# Heavy-chain substitutions in an antibody Fv against a Vibrio STAS domain-containing protein

Target sequence: MDCLLPESLDISTVLDTTTQYQHWLTQASTLHINASEVVRVDAAGIQALTALFLTAKRNQIEVQLINPTNLLLEGISTLGLKEQFEKSNSVGE

Starting Fv, with each chain numbered sequentially: VH: EVQLVQSGAEVKKPGESLKISCKGSGYNFDYYLIGWVRQMPGKGLEWMGIIYPAYGIARYSPSFQGQVTISADKSITTAYLQWSSLKASDTAMYYCARIYGGSKGEFDLLWGQGTLVTVSS VL: DIVMTQTPLSSPVTLGQPASISCRSSQSLLNSQGNSLLSWLQQRPGQPPRLLIYEASKRASGVPDRFSGSGAGTDFTLKISRVEAEDVGVYYCMQHLQLPFTFGGGTKVEIK

All structures and outcomes below were predicted by computation, and none was measured in an assay.

## Step 1: heavy-chain K104Y

The short version for K104Y was that binding was likely much worse. Heavy-chain K104, in CDR-H3, had only grazed target V39 and R40, and the tyrosine variant could not be placed reliably on the target. Such light contacts did not explain so large a drop. The starting design remained the parent sequence.

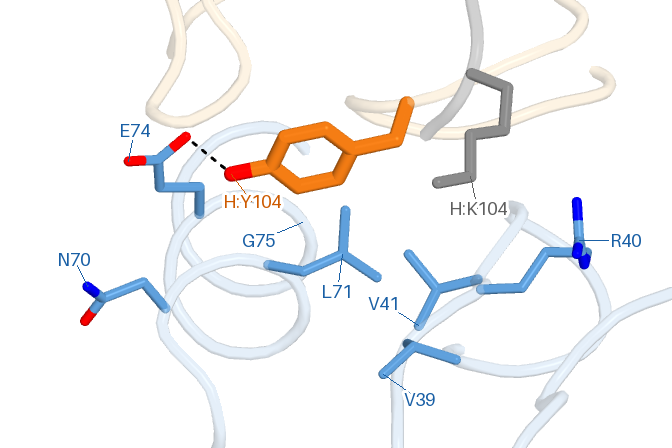
Heavy-chain K104Y near target V39, R40 and L71, with the old side chain in gray, the new one in orange and target residues in blue. Here and below, any dashes link polar atoms that lie close in one sampled model; the text follows the consensus of the predictions, so the two can differ.

## Step 2: heavy-chain S103L

When S103L was introduced, binding was predicted to weaken sharply. Heavy-chain S103 had paired its backbone with that of target V41, hydrogen-bonded to the same backbone through its hydroxyl, and rested against target V41 and L71. The leucine variant had no dependable binding mode and was dropped. A larger side chain without the hydroxyl probably suited this close approach poorly.

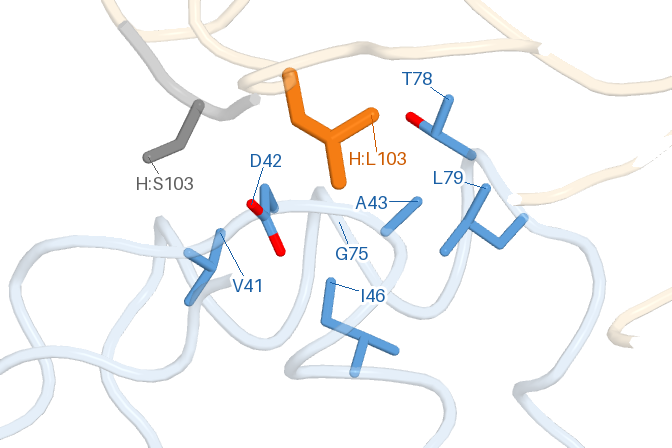
Heavy-chain S103L near target V41, D42, A43 and I46.

## Step 3: heavy-chain G101R

With G101R, predicted binding weakened greatly. Heavy-chain G101 had formed a main-chain hydrogen bond with target A43, bringing CDR-H3 close to a target helix. The variant's placement was uncertain, but a long, charged arginine was plausibly hard to accommodate beside the nonpolar target A43 and L79. The parent sequence was kept.

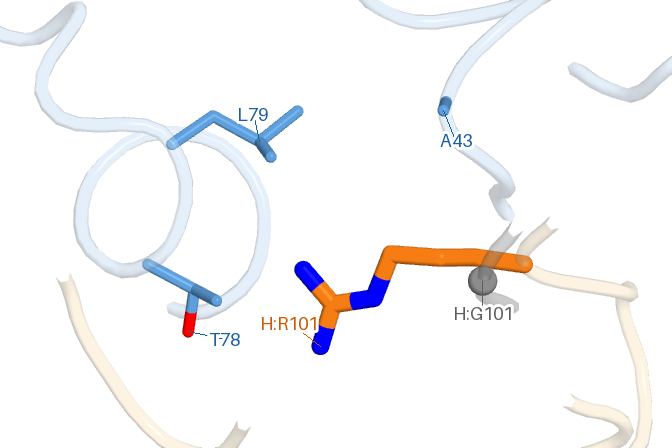
Heavy-chain G101R, laid onto the parent's pose, near target A43, T78 and L79.

## Step 4: heavy-chain Y100L

Within the binder, the Y100L change greatly decreased predicted affinity. Heavy-chain Y100, in CDR-H3, had lain against target D42 and hydrogen-bonded to it. Leucine offered neither the ring nor the hydroxyl, and this parent may have depended on one or both. No trustworthy complex emerged, and the substitution was set aside.

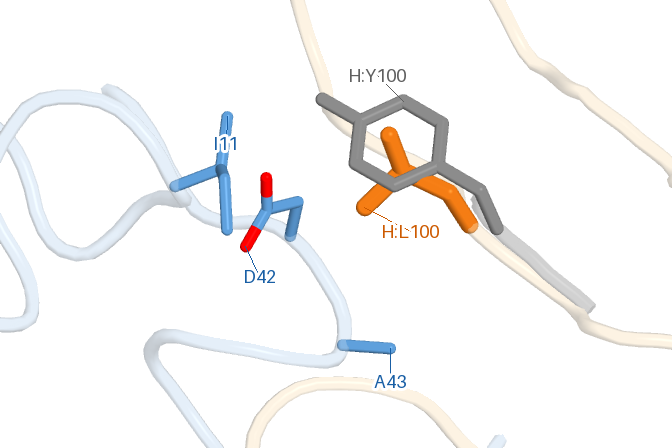
Heavy-chain Y100L near target I11, D42 and A43.

## Step 5: heavy-chain Y100F

In short, Y100F likely made binding much worse. Phenylalanine kept the ring and removed only the hydroxyl, yet the variant could not be docked with confidence. This suggested that the hydrogen bond to target D42 mattered in the starting design, which remained the parent sequence.

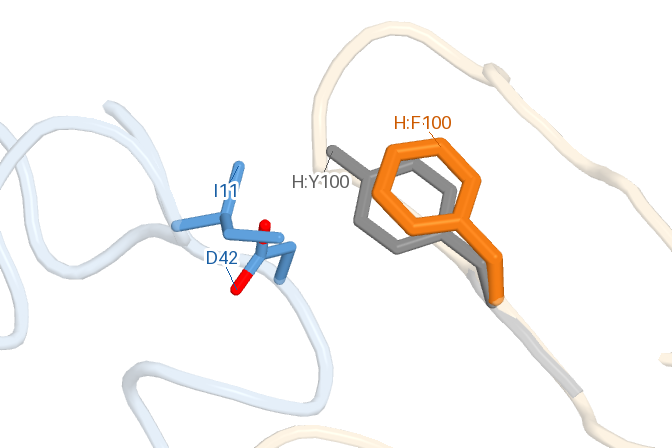
Heavy-chain Y100F, laid onto the parent's pose, near target I11 and D42.

## Step 6: heavy-chain Y31L

Introducing Y31L was predicted to weaken binding. Heavy-chain Y31, in CDR-H1, had covered a nonpolar patch formed by target I11, V14 and A44. Leucine may have covered it less well than a broad ring, although the variant's position was too uncertain to confirm this. Tyrosine was retained.

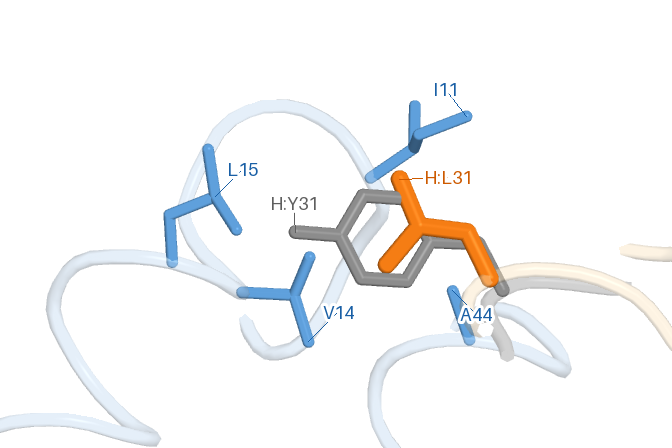
Heavy-chain Y31L near target I11, V14, L15 and A44.

## Step 7: heavy-chain G101P

With G101P, predicted binding improved greatly. Proline preserved glycine's main-chain hydrogen bond with target A43 and added packing against that residue. Elsewhere, the backbone of heavy-chain Y32 gained a hydrogen bond to target Q47. The compact, nonpolar ring probably fitted where arginine had not, and it may also have stiffened CDR-H3 in a useful shape. G101P was carried into the parent sequence.

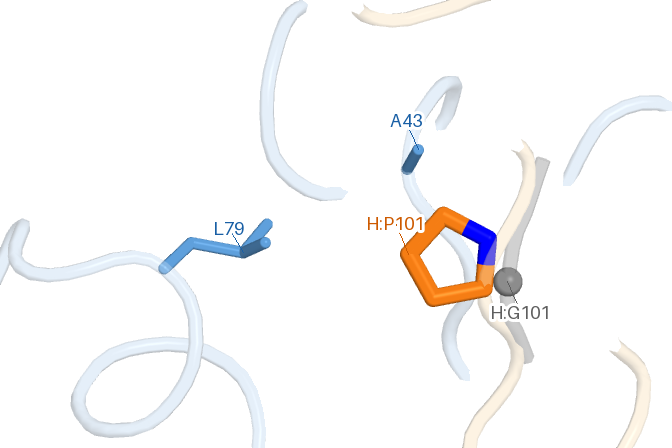
Heavy-chain G101P near target A43 and L79.

## Step 8: heavy-chain S103M

Within the new parent, S103M greatly decreased predicted affinity. Methionine could not reproduce the bond from the serine hydroxyl to the backbone of target V41, and the variant found no reliable placement. Since a flexible side chain fared poorly too, leucine's branching seemed unlikely to have been the only problem. Serine stayed.

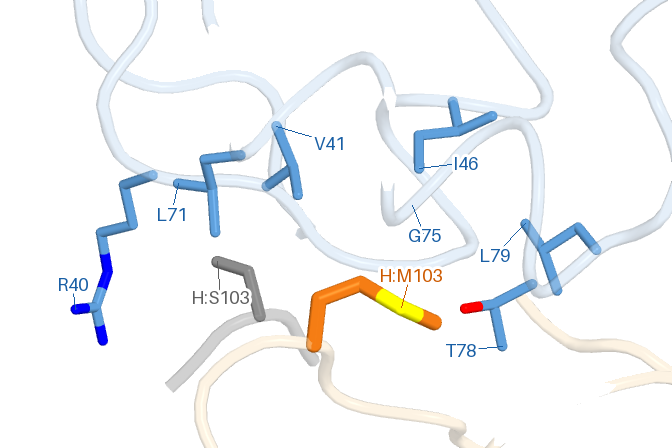
Heavy-chain S103M near target R40, V41, I46 and L71.

## Step 9: heavy-chain Y55V

The short version for Y55V was that binding was likely much better. In the parent, heavy-chain Y55 of CDR-H2 had leaned on target Q47 and L54. Valine instead sat against target T50, A51 and L54, while heavy-chain Y100 gained contact with target I11. A short, branched hydrophobic group apparently matched this helical face better than a long aromatic one. The parent sequence became heavy-chain Y55V/G101P.

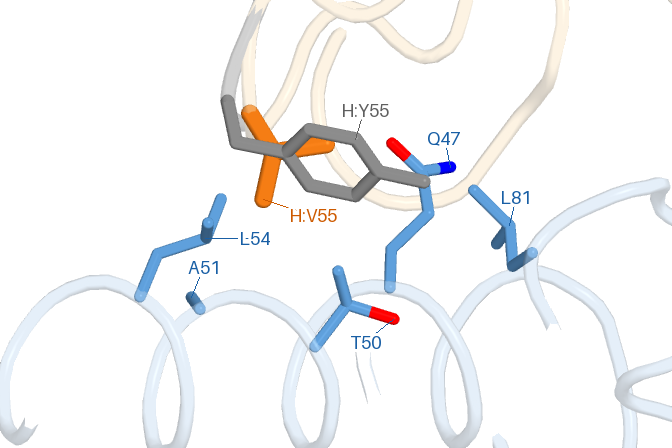
Heavy-chain Y55V near target Q47, T50, A51 and L54.

## Step 10: heavy-chain Y32F

When Y32F was introduced, binding was expected to stay about the same. Heavy-chain Y32 had bonded to target Q47 through its backbone, and phenylalanine did likewise. The new ring touched target I11, while heavy-chain Y100 lost its contact there. The hydroxyl appeared dispensable, but the parent sequence was left unchanged.

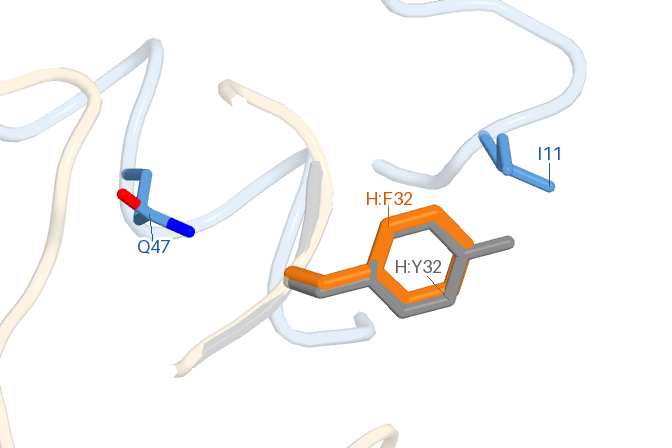
Heavy-chain Y32F near target I11 and Q47.

## Step 11: heavy-chain S103Y

With S103Y, predicted binding weakened. Tyrosine lay against target R40 and L71 but gave up serine's hydrogen bonds to target V41. Heavy-chain E106 also lost its salt bridge to target R40, heavy-chain Y31 its backbone bond to target A44, and heavy-chain L33 its contact with target A43. The bulky ring seemed to have shifted the wider interface, and it was not kept.

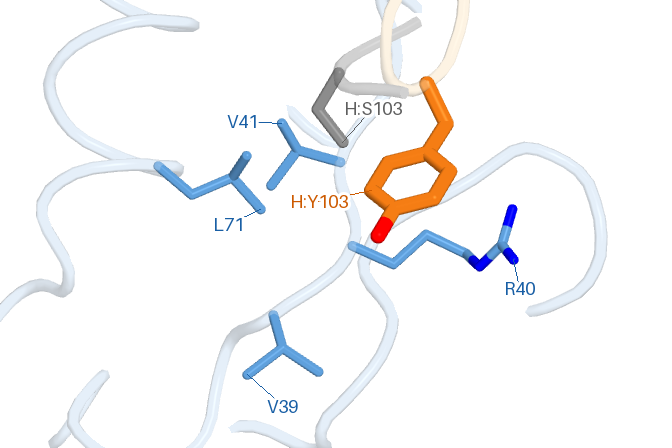
Heavy-chain S103Y near target V39, R40, V41 and L71.

## Step 12: heavy-chain Y32E

Within the binder, Y32E sharply decreased predicted affinity, although its backbone bond to target Q47 survived. Heavy-chain Y31 and Y100 both lost contact with target I11, and heavy-chain D30 lost its backbone bond to target Q47. Heavy-chain Y31 gained hydrogen bonds to target T18 and Q47 and packing against target A48, which evidently did not compensate. Given that phenylalanine was tolerated, an aromatic ring here probably supported the packing around target I11 in a way a carboxylate could not. The parent sequence stood.

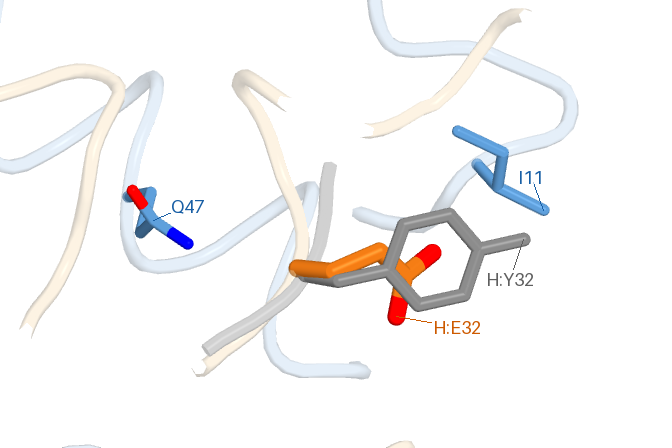
Heavy-chain Y32E near target I11 and Q47.

## Step 13: heavy-chain S103R

In short, S103R likely made binding worse. Arginine formed a salt bridge with target D10, but it also brought a positive charge against target R40 and forfeited the hydrogen bonds to target V41. Heavy-chain Y31, L33 and E106 lost the same contacts as with S103Y. Serine was retained, its small size and well-placed hydroxyl apparently worth more than the new ion pair.

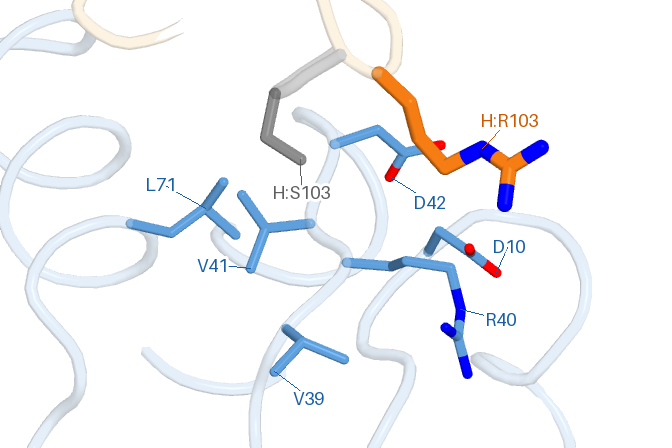
Heavy-chain S103R near target D10, R40 and V41.

## Step 14: heavy-chain Y100L

When Y100L was introduced into the Y55V/G101P parent, binding was predicted to stay about the same. Leucine lost the hydrogen bond to target D42 but still touched target I11 and D42, and now reached A43 and A44 as well. Heavy-chain Y32 gained contact with target I11 and heavy-chain R59 bonded to target Q84, whereas heavy-chain Y31 lost its hold on target A44.

The same substitution had been very costly in step 4, so the improved interface probably relied less on this tyrosine. The parent sequence kept Y100.

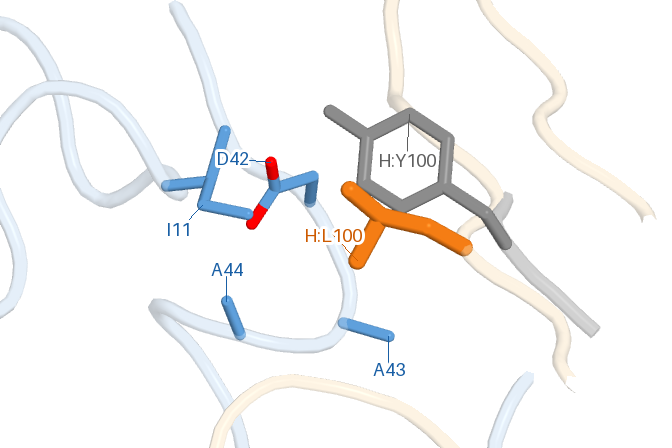
Heavy-chain Y100L near target I11, D42, A43 and A44.

## Step 15: heavy-chain Y52A

With Y52A, predicted binding improved. Heavy-chain Y52, in CDR-H2, had contacted target Q47, L79 and L81 and hydrogen-bonded to the L79 backbone. Alanine kept only the Q47 and L81 contacts, but heavy-chain L33 and I50 now met target L79, and heavy-chain R59 settled against target G80. Heavy-chain L33 left target A43, and light-chain L99 left target L79. The tyrosine's hydrogen bond thus seemed unnecessary, with neighbors able to cover the vacated surface. The parent sequence became heavy-chain Y52A/Y55V/G101P.

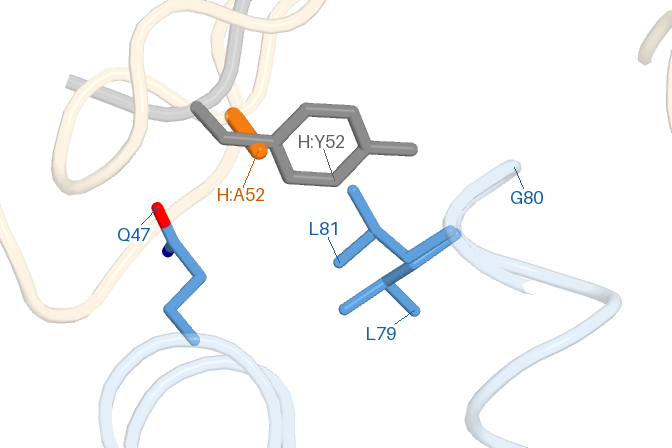
Heavy-chain Y52A near target Q47, L79, G80 and L81.

## Step 16: heavy-chain A52F

Within the binder, A52F did not appreciably alter predicted affinity. Phenylalanine added target L79 to alanine's contacts with Q47 and L81, and the neighboring changes of step 15 reversed. Either packing arrangement therefore appeared acceptable. Tyrosine's disadvantage may have come from its hydroxyl more than its bulk, though the contacts did not show why. Alanine stayed.

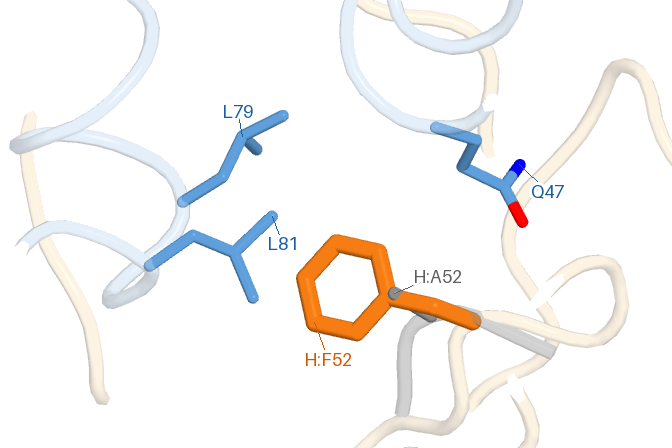
Heavy-chain A52F near target Q47, L79 and L81.

## Step 17: heavy-chain K104I

The short version for K104I was that binding likely did not change. In this parent, heavy-chain K104 had hydrogen-bonded to the backbone of target V39. Isoleucine exchanged that bond for packing against target R40, apparently an even trade, and was not carried forward.

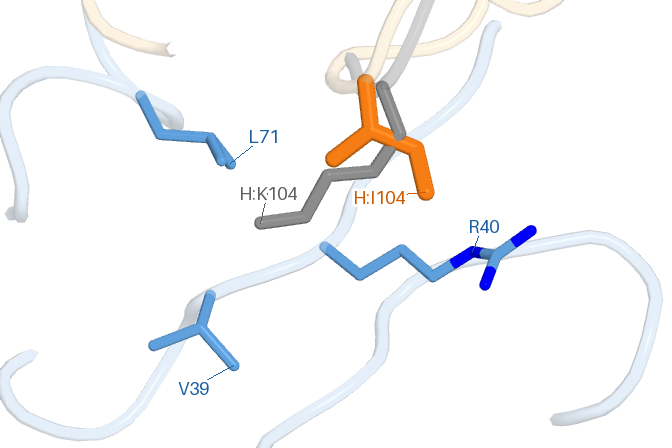
Heavy-chain K104I near target V39, R40 and L71.

## Step 18: heavy-chain K104W

When K104W was introduced, binding was expected to hold steady. Tryptophan, like lysine, bonded to the backbone of target V39, and it also lay against target R40 and L71, while heavy-chain I50 lost contact with target L79. With room here for so large a ring, the K104Y result in step 1 may have reflected a less forgiving parent more than side-chain size. Lysine was kept.

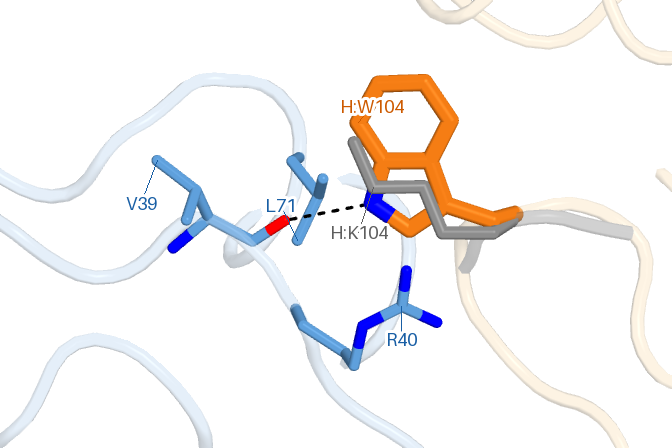
Heavy-chain K104W near target V39, R40 and L71.

## Heavy-chain Y52A/Y55V/G101P

The best design overall carried heavy-chain Y52A/Y55V/G101P with an unchanged light chain. Its interface was modelled with confidence, and its predicted binding was far better than that of the start.

Final sequence: VH: EVQLVQSGAEVKKPGESLKISCKGSGYNFDYYLIGWVRQMPGKGLEWMGIIAPAVGIARYSPSFQGQVTISADKSITTAYLQWSSLKASDTAMYYCARIYPGSKGEFDLLWGQGTLVTVSS VL: DIVMTQTPLSSPVTLGQPASISCRSSQSLLNSQGNSLLSWLQQRPGQPPRLLIYEASKRASGVPDRFSGSGAGTDFTLKISRVEAEDVGVYYCMQHLQLPFTFGGGTKVEIK

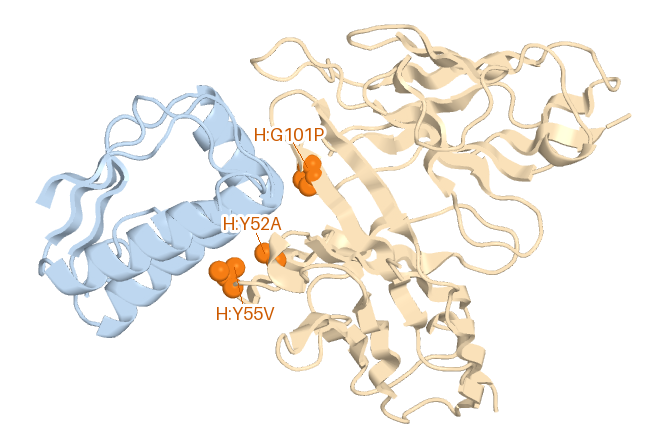
The whole final complex, with the target in pale blue, the binder in pale orange and the side chains of heavy-chain Y52A/Y55V/G101P as orange spheres.

## What the predictions favored

The predictions favored a CDR-H3 that lay close along the target backbone, with proline at heavy-chain 101 against target A43 and serine at heavy-chain 103 bonded to target V41. In CDR-H1 they favored aromatic residues: tyrosine at heavy-chain 31 over target I11, V14 and A44, and tyrosine or phenylalanine at heavy-chain 32. In CDR-H2 they favored compact, hydrophobic valine at heavy-chain 55 against target T50, A51 and L54, and nonpolar alanine or phenylalanine at heavy-chain 52.

Target Q47 was held by the backbones of heavy-chain D30, Y32 and A54. Other contacts came from positions that were never varied. Heavy-chain E106 and R59 formed salt bridges with target R40 and E83, respectively. Light-chain S32 bonded to target E74, light-chain Q33 touched target L71, and light-chain L97, L99 and F101 gathered around target T78.

On the heavy chain, the predictions argued against larger side chains at 103, arginine at 101, glutamate at 32, leucine at 31, and tyrosine at 52 or 55. Heavy-chain 100 and 104 accepted substitutions only in the improved parents, and without predicted gain, so tyrosine and lysine remained the safer choices there.